The target is a bacterial hydroxyacylglutathione hydrolase: MAHDLQLVPIPAFTDNYVWIVHDGRSALAVDPGDAQPVRRWLAERNVTLKAILITHHHADHTGGAVELAKETGATIFGPANEPLPRCDMPLHGDEVIDSPGDLPIAFTVIAVPGHTRGHIAYYGNGWLFCGDTLFSAGCGRLFEGTAEQLFASLERLKALPDDTAVCSAHEYTLKNLAFAECVEPDNDAIRDYRAWCESRRAANKPTLPSTIGREKAVNPFFRVERKTIGERLSEHFGTIATTPLERFRLLRAWRDRF

The starting nanobody, numbered sequentially along its chain: QVQLQESGGGLVQAGDSLRLSCAASGRSISEYTMGWFRQAPGKEREFVAASGKYTVYADSVKGRFTISRNNAKNTVYLQMNSLKPEDTAVYYCVAYEQYDPDGSTPPFPKEYWGQGTQVTVSS

Modelled complex:
Amino acid sequence: MAHDLQLVPIPAFTDNYVWIVHDGRSALAVDPGDAQPVRRWLAERNVTLKAILITHHHADHTGGAVELAKETGATIFGPANEPLPRCDMPLHGDEVIDSPGDLPIAFTVIAVPGHTRGHIAYYGNGWLFCGDTLFSAGCGRLFEGTAEQLFASLERLKALPDDTAVCSAHEYTLKNLAFAECVEPDNDAIRDYRAWCESRRAANKPTLPSTIGREKAVNPFFRVERKTIGERLSEHFGTIATTPLERFRLLRAWRDRF
Amino acid sequence: QVQLQESGGGLVQAGDSLRLSCAASGRSISEYTMGWFRQAPGKEREFVAASGKYTVYADSVKGRFTISRNNAKNTVYLQMNSLKPEDTAVYYCVAYEQYDPDGSTPPFPKEYWGQGTQVTVSS
Repeated sequence: MAHDLQLVPIPAFTDNYVWIVHDGRSALAVDPGDAQPVRRWLAERNVTLKAILITHHHADHTGGAVELAKETGATIFGPANEPLPRCDMPLHGDEVIDSPGDLPIAFTVIAVPGHTRGHIAYYGNGWLFCGDTLFSAGCGRLFEGTAEQLFASLERLKALPDDTAVCSAHEYTLKNLAFAECVEPDNDAIRDYRAWCESRRAANKPTLPSTIGREKAVNPFFRVERKTIGERLSEHFGTIATTPLERFRLLRAWRDRF
Repeated sequence: QVQLQESGGGLVQAGDSLRLSCAASGRSISEYTMGWFRQAPGKEREFVAASGKYTVYADSVKGRFTISRNNAKNTVYLQMNSLKPEDTAVYYCVAYEQYDPDGSTPPFPKEYWGQGTQVTVSS
């Protein structure tokens, strides 16, 4: 019968999370850039890895996937339009994946180009595995896509239910909140969230997952339509930014230099 | 390398069913994740279904289309039920070769495509 699904962030490298979904017997891993912490976690709990979900091609998201798949027999799902070291089940967007890892969960695959050209996200069970497209209080840099693409991708994610857990791949929340306060100095939600995140990080605990609802309150890249953000952008750049897309471009440019 | 030939396309009425076949030669389909794509005039190619260790469907066809295979005949099928005019397209069979992890630079997976078969659904 179905077991309760549990969601676990496993730290890797300086600031990555490998997300694990498991029922105590079987697991899937999202973006396992390093095999070692995943292998250790699996062994400690005697859990079998059955599936690996890749969001994009960067090495800190893919670097452990082949090794883990060879050791465990896990199936690698990943974006068809990304240069992956291995991909058993190529994904294009708009697919529904039933029971990956033999877990009772279905994922809708969402194409989210911008950070990389073929980036995808996985949405299921109220969880969003968005890689480097959406961070708490931030968004990914543009390496391969355009501002138009990334903005459209973020708007697509923003449309998910407010209680959706945002399972971003990096612990960037405090750095992103420093920028967010600069953009919206009078937003009490940002100040309060920063205080909570500081206490979490002081205790060596994740700030993630966030939620879509949280991001609507604190993430400047979700808030480009706010008049106060438009005014702050005009003050900073000395020009008028009137459309949401132009405001998004300016925010991304400001964050890149920040 | 595998060679793929689709057949079974044609002109049908909305609500009808149609079964496409993809005959493979050169290599066994058991060595590949096999899939179907379609391309309507003036549009980009879009994913329809894939069969490997798992079976996945595009949301637009889930519940109406079924991918299957017969390894003894080295053939992949797409059963299309409750057809709509929006399903009008050229349908392509594809085989995905898994990329070997010994590569030092990750290329895109190798893809082997058929020639396509036209499906036209009239209203």

All structures and binding effects here, however plausible, were computed rather than measured.

The first design, Tyr96→Phe + Tyr99→Arg + Phe108→Tyr, was predicted to bind far more weakly than the starting nanobody. Tyr96 had hydrogen-bonded to target His92, which phenylalanine cannot do without a hydroxyl. Tyr99 had grazed target Pro85 and Arg86, while Phe108 had rested against target Asn81, Glu82 and Pro83. No reliable complex emerged, and no single mutation could be blamed.

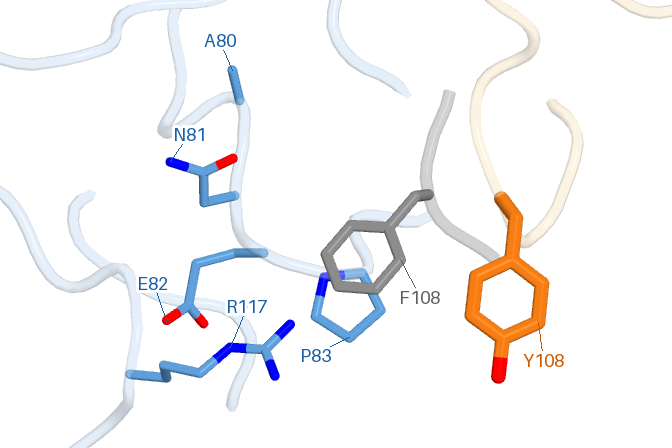
Phe108→Tyr overlaid on the earlier pose near target Asn81 to Pro83, with the old side chain gray, the new one orange and target residues blue. Throughout, dashed lines are the polar contacts of just the one model drawn; some don't hold up in repeat predictions, and the text doesn't count them.

Gly52→Ser + Lys53→Leu + Gln98→Ile also gave much weaker predicted binding, with no dependable placement. Lys53 had hydrogen-bonded to the backbone of target Gly73, and Gln98 had leaned on target Asp88, polar partners that may suit aliphatic replacements poorly. Serine added bulk near target Met89.

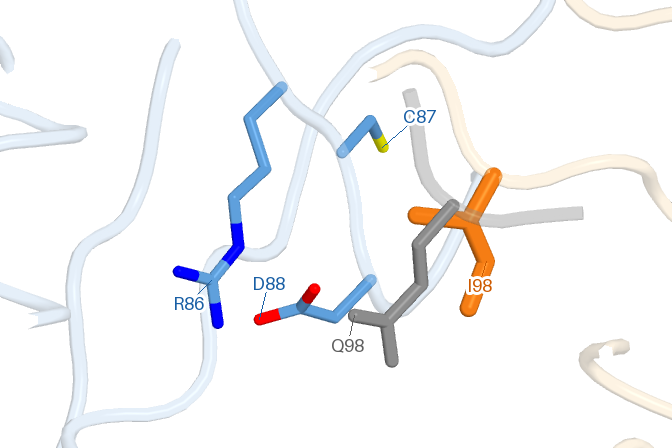
Gln98→Ile beside target Arg86, Cys87 and Asp88.

With Thr105→Arg alone, the nanobody was predicted to bind far more weakly. This CDR3 threonine had made no lasting contact and the variant could not be reliably placed, so the contacts left the loss unexplained.

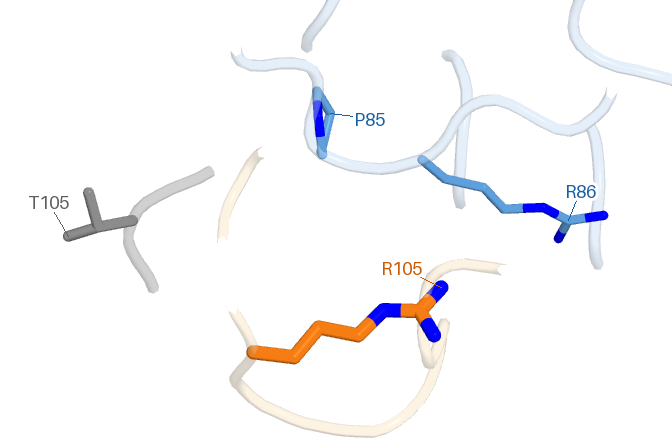
Thr105→Arg overlaid on the earlier pose near target Pro85 and Arg86.

Phe108→Pro sharply weakened predicted binding and left the binding mode uncertain. Proline removed the aromatic ring lying against target Asn81 to Pro83 and restricted the CDR3 backbone; either effect could have mattered.

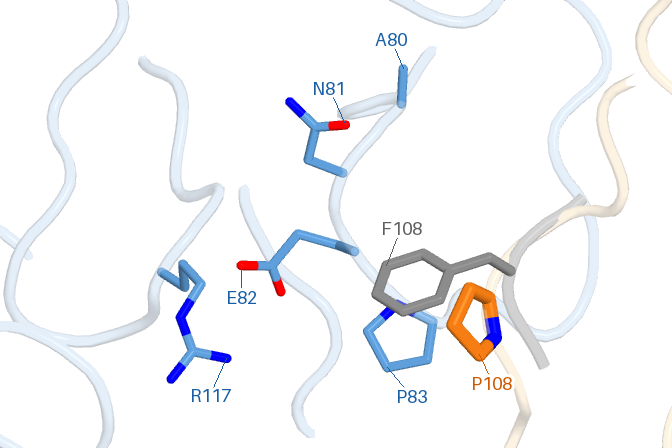
Phe108→Pro beside target Asn81, Glu82 and Pro83.

The Gly52→Asp design was likewise expected to bind much more weakly, and found no settled position. Glycine had only brushed target Met89. Since serine here had also accompanied a large loss, this CDR2 site may have little room for a side chain.

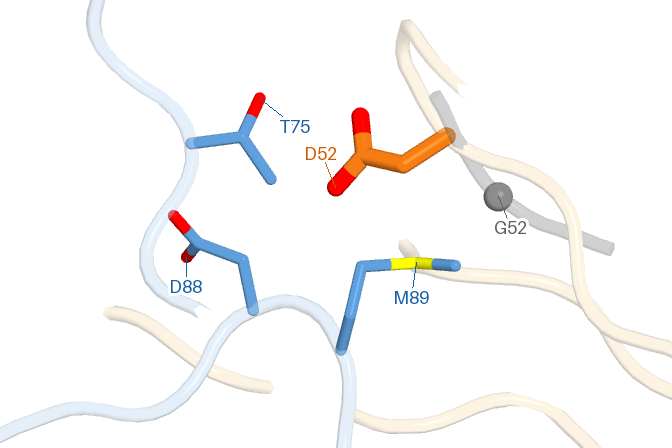
Gly52→Asp near target Thr75, Asp88 and Met89.

For Val56→Tyr + Tyr57→Pro + Pro101→Leu, predicted binding was far weaker, with no trustworthy complex. Val56 had nestled against target Met89, Glu95 and Ile97, where tyrosine may be too large. Tyr57 had shared a main-chain hydrogen bond with Val96 in a target strand, a pairing that proline, lacking an amide hydrogen, could disrupt. Pro101 had only skimmed target Lys70 and Pro85.

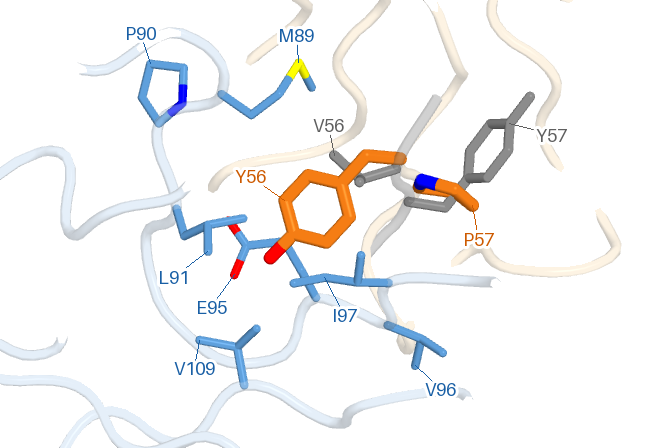
Val56→Tyr + Tyr57→Pro overlaid on the earlier pose near target Met89 and Glu95 to Ile97.

Pro107→Arg was predicted to bind far more tightly and replaced the starting nanobody as the current lead. Where proline had grazed target Pro83 and Leu84, arginine formed a main-chain hydrogen bond with Leu84. The gain therefore probably came from freeing a backbone amide more than from adding charge. Binder Pro109 also settled against target Ala80, while Lys53 lost its bond to target Gly73.

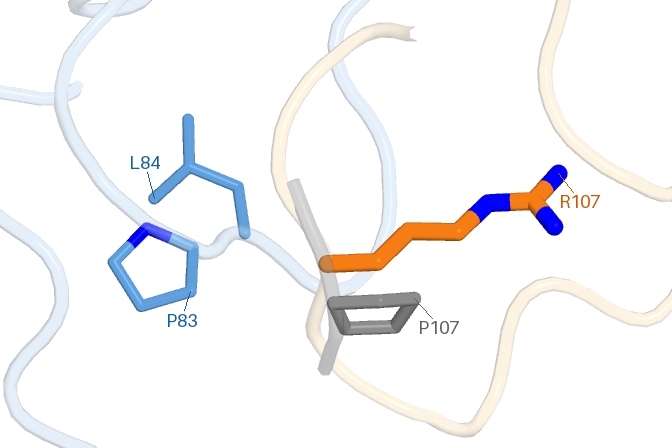
Pro107→Arg beside target Pro83 and Leu84.

Against that lead, Asp59→Asn + Arg107→Trp + Phe108→Gly was modelled as binding much more weakly. Asn59 preserved the contacts with target Asp94 and Val96, pointing suspicion at CDR3. There, Trp107 lost the bond to target Leu84, Gly108 scarcely reached the surface its ring had covered, and binder Pro106 and Pro109 lost their packing. Lys53 regained its bond, to little avail. An available amide at 107 was evidently insufficient by itself.

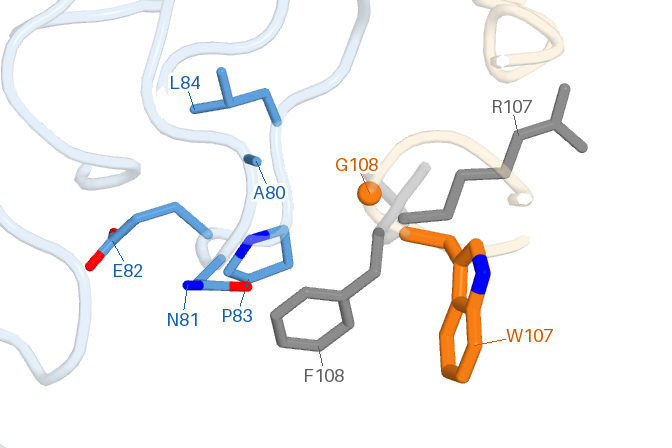
Arg107→Trp + Phe108→Gly beside target Ala80 to Leu84.

Val56→Ile + Pro101→Val + Asp102→Gly made predicted binding far tighter, and all three joined Arg107 in the current lead. Ile56 kept valine's partners, perhaps filling the space better, and position 102 still made no lasting contact. Val101 lay against target Pro85 and hydrogen-bonded to it through the backbone, again suggesting a benefit from replacing proline. Nearby, Tyr99 gained a bond to the backbone of target Leu84, Asp100 a salt bridge to target Lys70, and Tyr96 packing against target His92. The mutations' individual shares could not be separated.

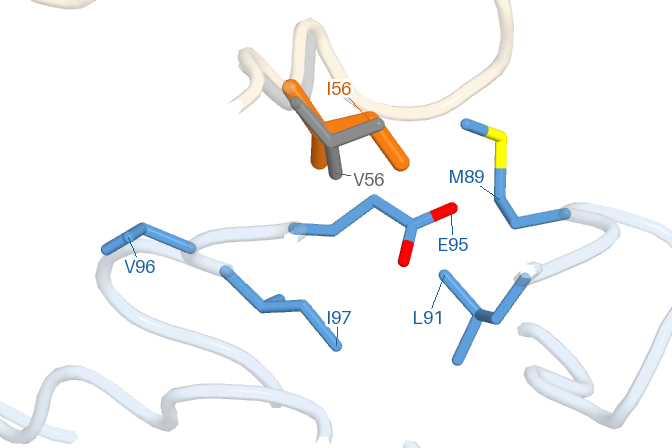
Val56→Ile among target Met89, Glu95 and Ile97.

Ile56→Val + Gln98→Ser + Pro109→Lys was predicted to bind more weakly than the current lead. Position 56 kept its neighbours, position 98 had no stable partner before or after, and Lys109 reached target Pro90 and bonded to the backbone of target Cys87. However, the binder's Asp100 salt bridge, Val101 backbone bond and Tyr99 contact with target Cys87 disappeared, plausibly outweighing those gains.

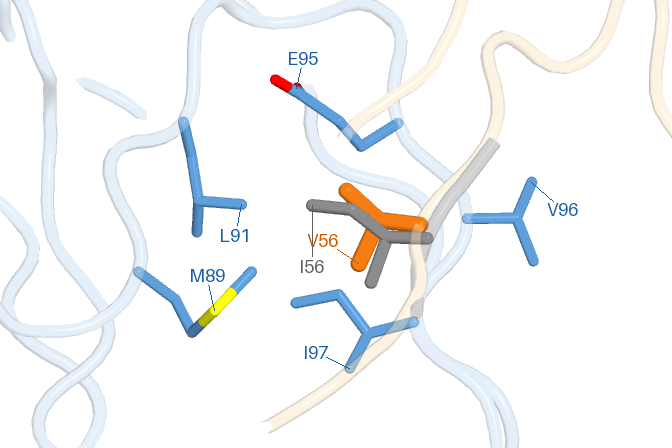
Ile56→Val among target Met89, Glu95 and Ile97.

Weaker binding was also predicted for Ala58→Lys + Tyr96→Leu + Tyr99→Trp. Lys58 turned a glancing contact with target Asp94 into a salt bridge, but Leu96 gave up target His92, and Trp99 lost target Leu84 and Pro85. Binder Asp100 and Val101 let go too. The tyrosines may suit these sites because they combine a flat ring with a hydrogen-bonding hydroxyl.

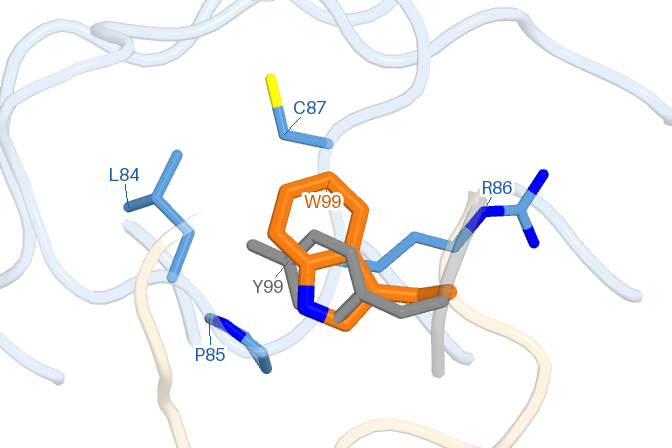
Tyr99→Trp beside target Leu84 to Cys87.

Tyr57→His + Ala58→Ile + Pro109→Met left predicted binding about the same, and the lead stood. His57 retained the main-chain bond to target Val96, which needs no particular side chain. Ile58 met target Asp94, and Met109 met target Cys87 and Pro90, gains perhaps offset by reduced packing at binder Ile56, Tyr96 and Tyr99.

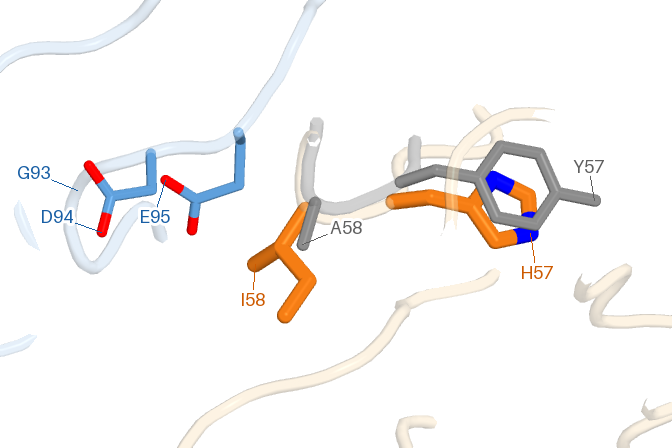
Tyr57→His + Ala58→Ile near target Gly93, Asp94 and Glu95.

The design carrying Tyr54→Lys + Pro106→Trp + Pro109→Phe was expected to bind far more weakly and could not be placed with confidence. Tyr54 had lain against target Thr75, Phe77, Met89 and Pro100 while bonding to the backbone of target Gly101. That largely nonpolar patch probably suits lysine poorly. The new rings might also have crowded CDR3, where Pro106 had fitted against target Pro83 to Pro85 and Pro109 had just brushed target Ala80.

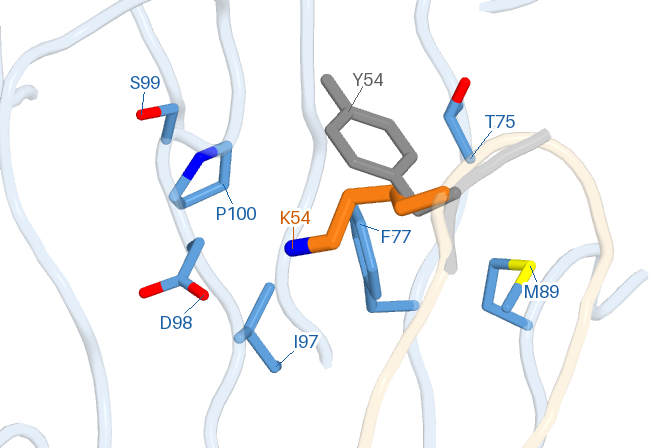
Tyr54→Lys overlaid on the earlier pose near target Thr75, Phe77, Met89 and Pro100.

Predicted binding fell steeply with Tyr54→Trp + Asp100→Tyr + Phe108→Asn, again without a credible complex. The mutations enlarged the ring at 54, removed the charge paired with target Lys70, and put a small polar group where a ring had covered target Pro83. Any of these could have contributed.

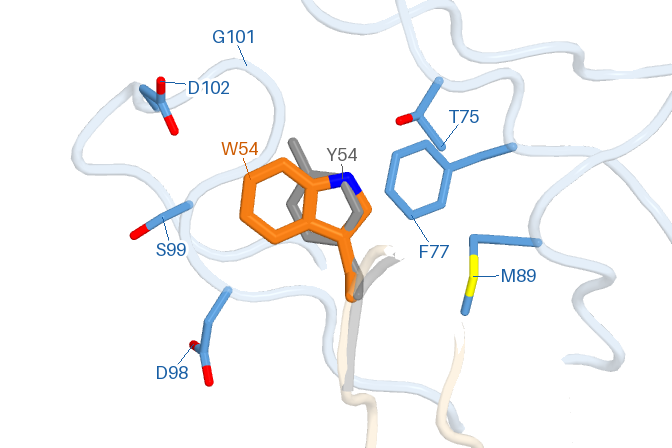
Tyr54→Trp overlaid on the earlier pose near target Thr75, Phe77, Met89 and Gly101.

Pro109→Gly was predicted to bind about as tightly as the current lead and was not carried forward. The faint contact with target Ala80 vanished, as did that between binder Pro106 and target Pro83, suggesting neither was essential.

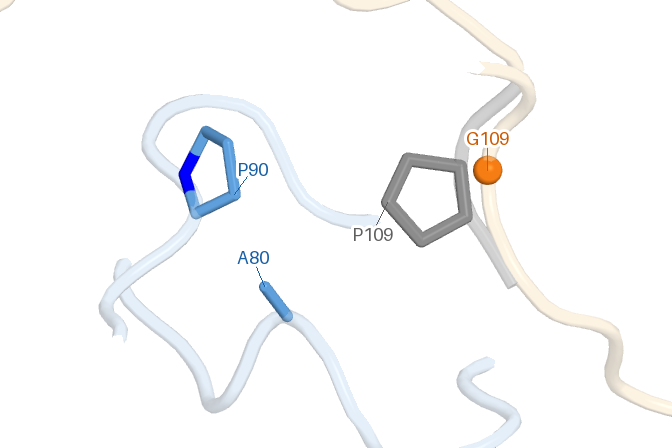
Pro109→Gly near target Ala80 and Pro90.

The best design overall, predicted to bind far more tightly than the start, carried Val56→Ile + Pro101→Val + Asp102→Gly + Pro107→Arg: QVQLQESGGGLVQAGDSLRLSCAASGRSISEYTMGWFRQAPGKEREFVAASGKYTIYADSVKGRFTISRNNAKNTVYLQMNSLKPEDTAVYYCVAYEQYDVGGSTPRFPKEYWGQGTQVTVSS

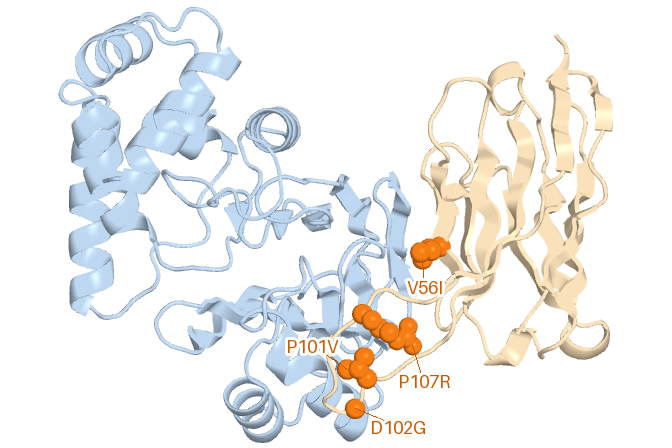
The final complex, with the target pale blue, the binder pale orange and side chains differing from the start as orange spheres.

For this target, the predictions favored a CDR3 able to hydrogen-bond through its backbone to target Leu84 and Pro85, with non-proline residues, here Arg107 and Val101. Around those bonds they favored phenylalanine at binder position 108, tyrosines at 96 and 99, and an acid at 100 facing target Lys70. In CDR2 they favored glycine at 52, tyrosine at 54, a branched aliphatic residue at 56, and backbones at 57 and 59 free to pair with target Val96 and Asp94. Many of these preferences rested on combined mutations. Binder Thr33, Phe37, Phe47 and Lys62 also carried contacts but went untested. The predictions disfavored aspartate at 52, arginine at 105, proline at 108 and probably 57, and new contacts at 58 or 109 in designs that sacrificed the CDR3 hydrogen bonds and salt bridge.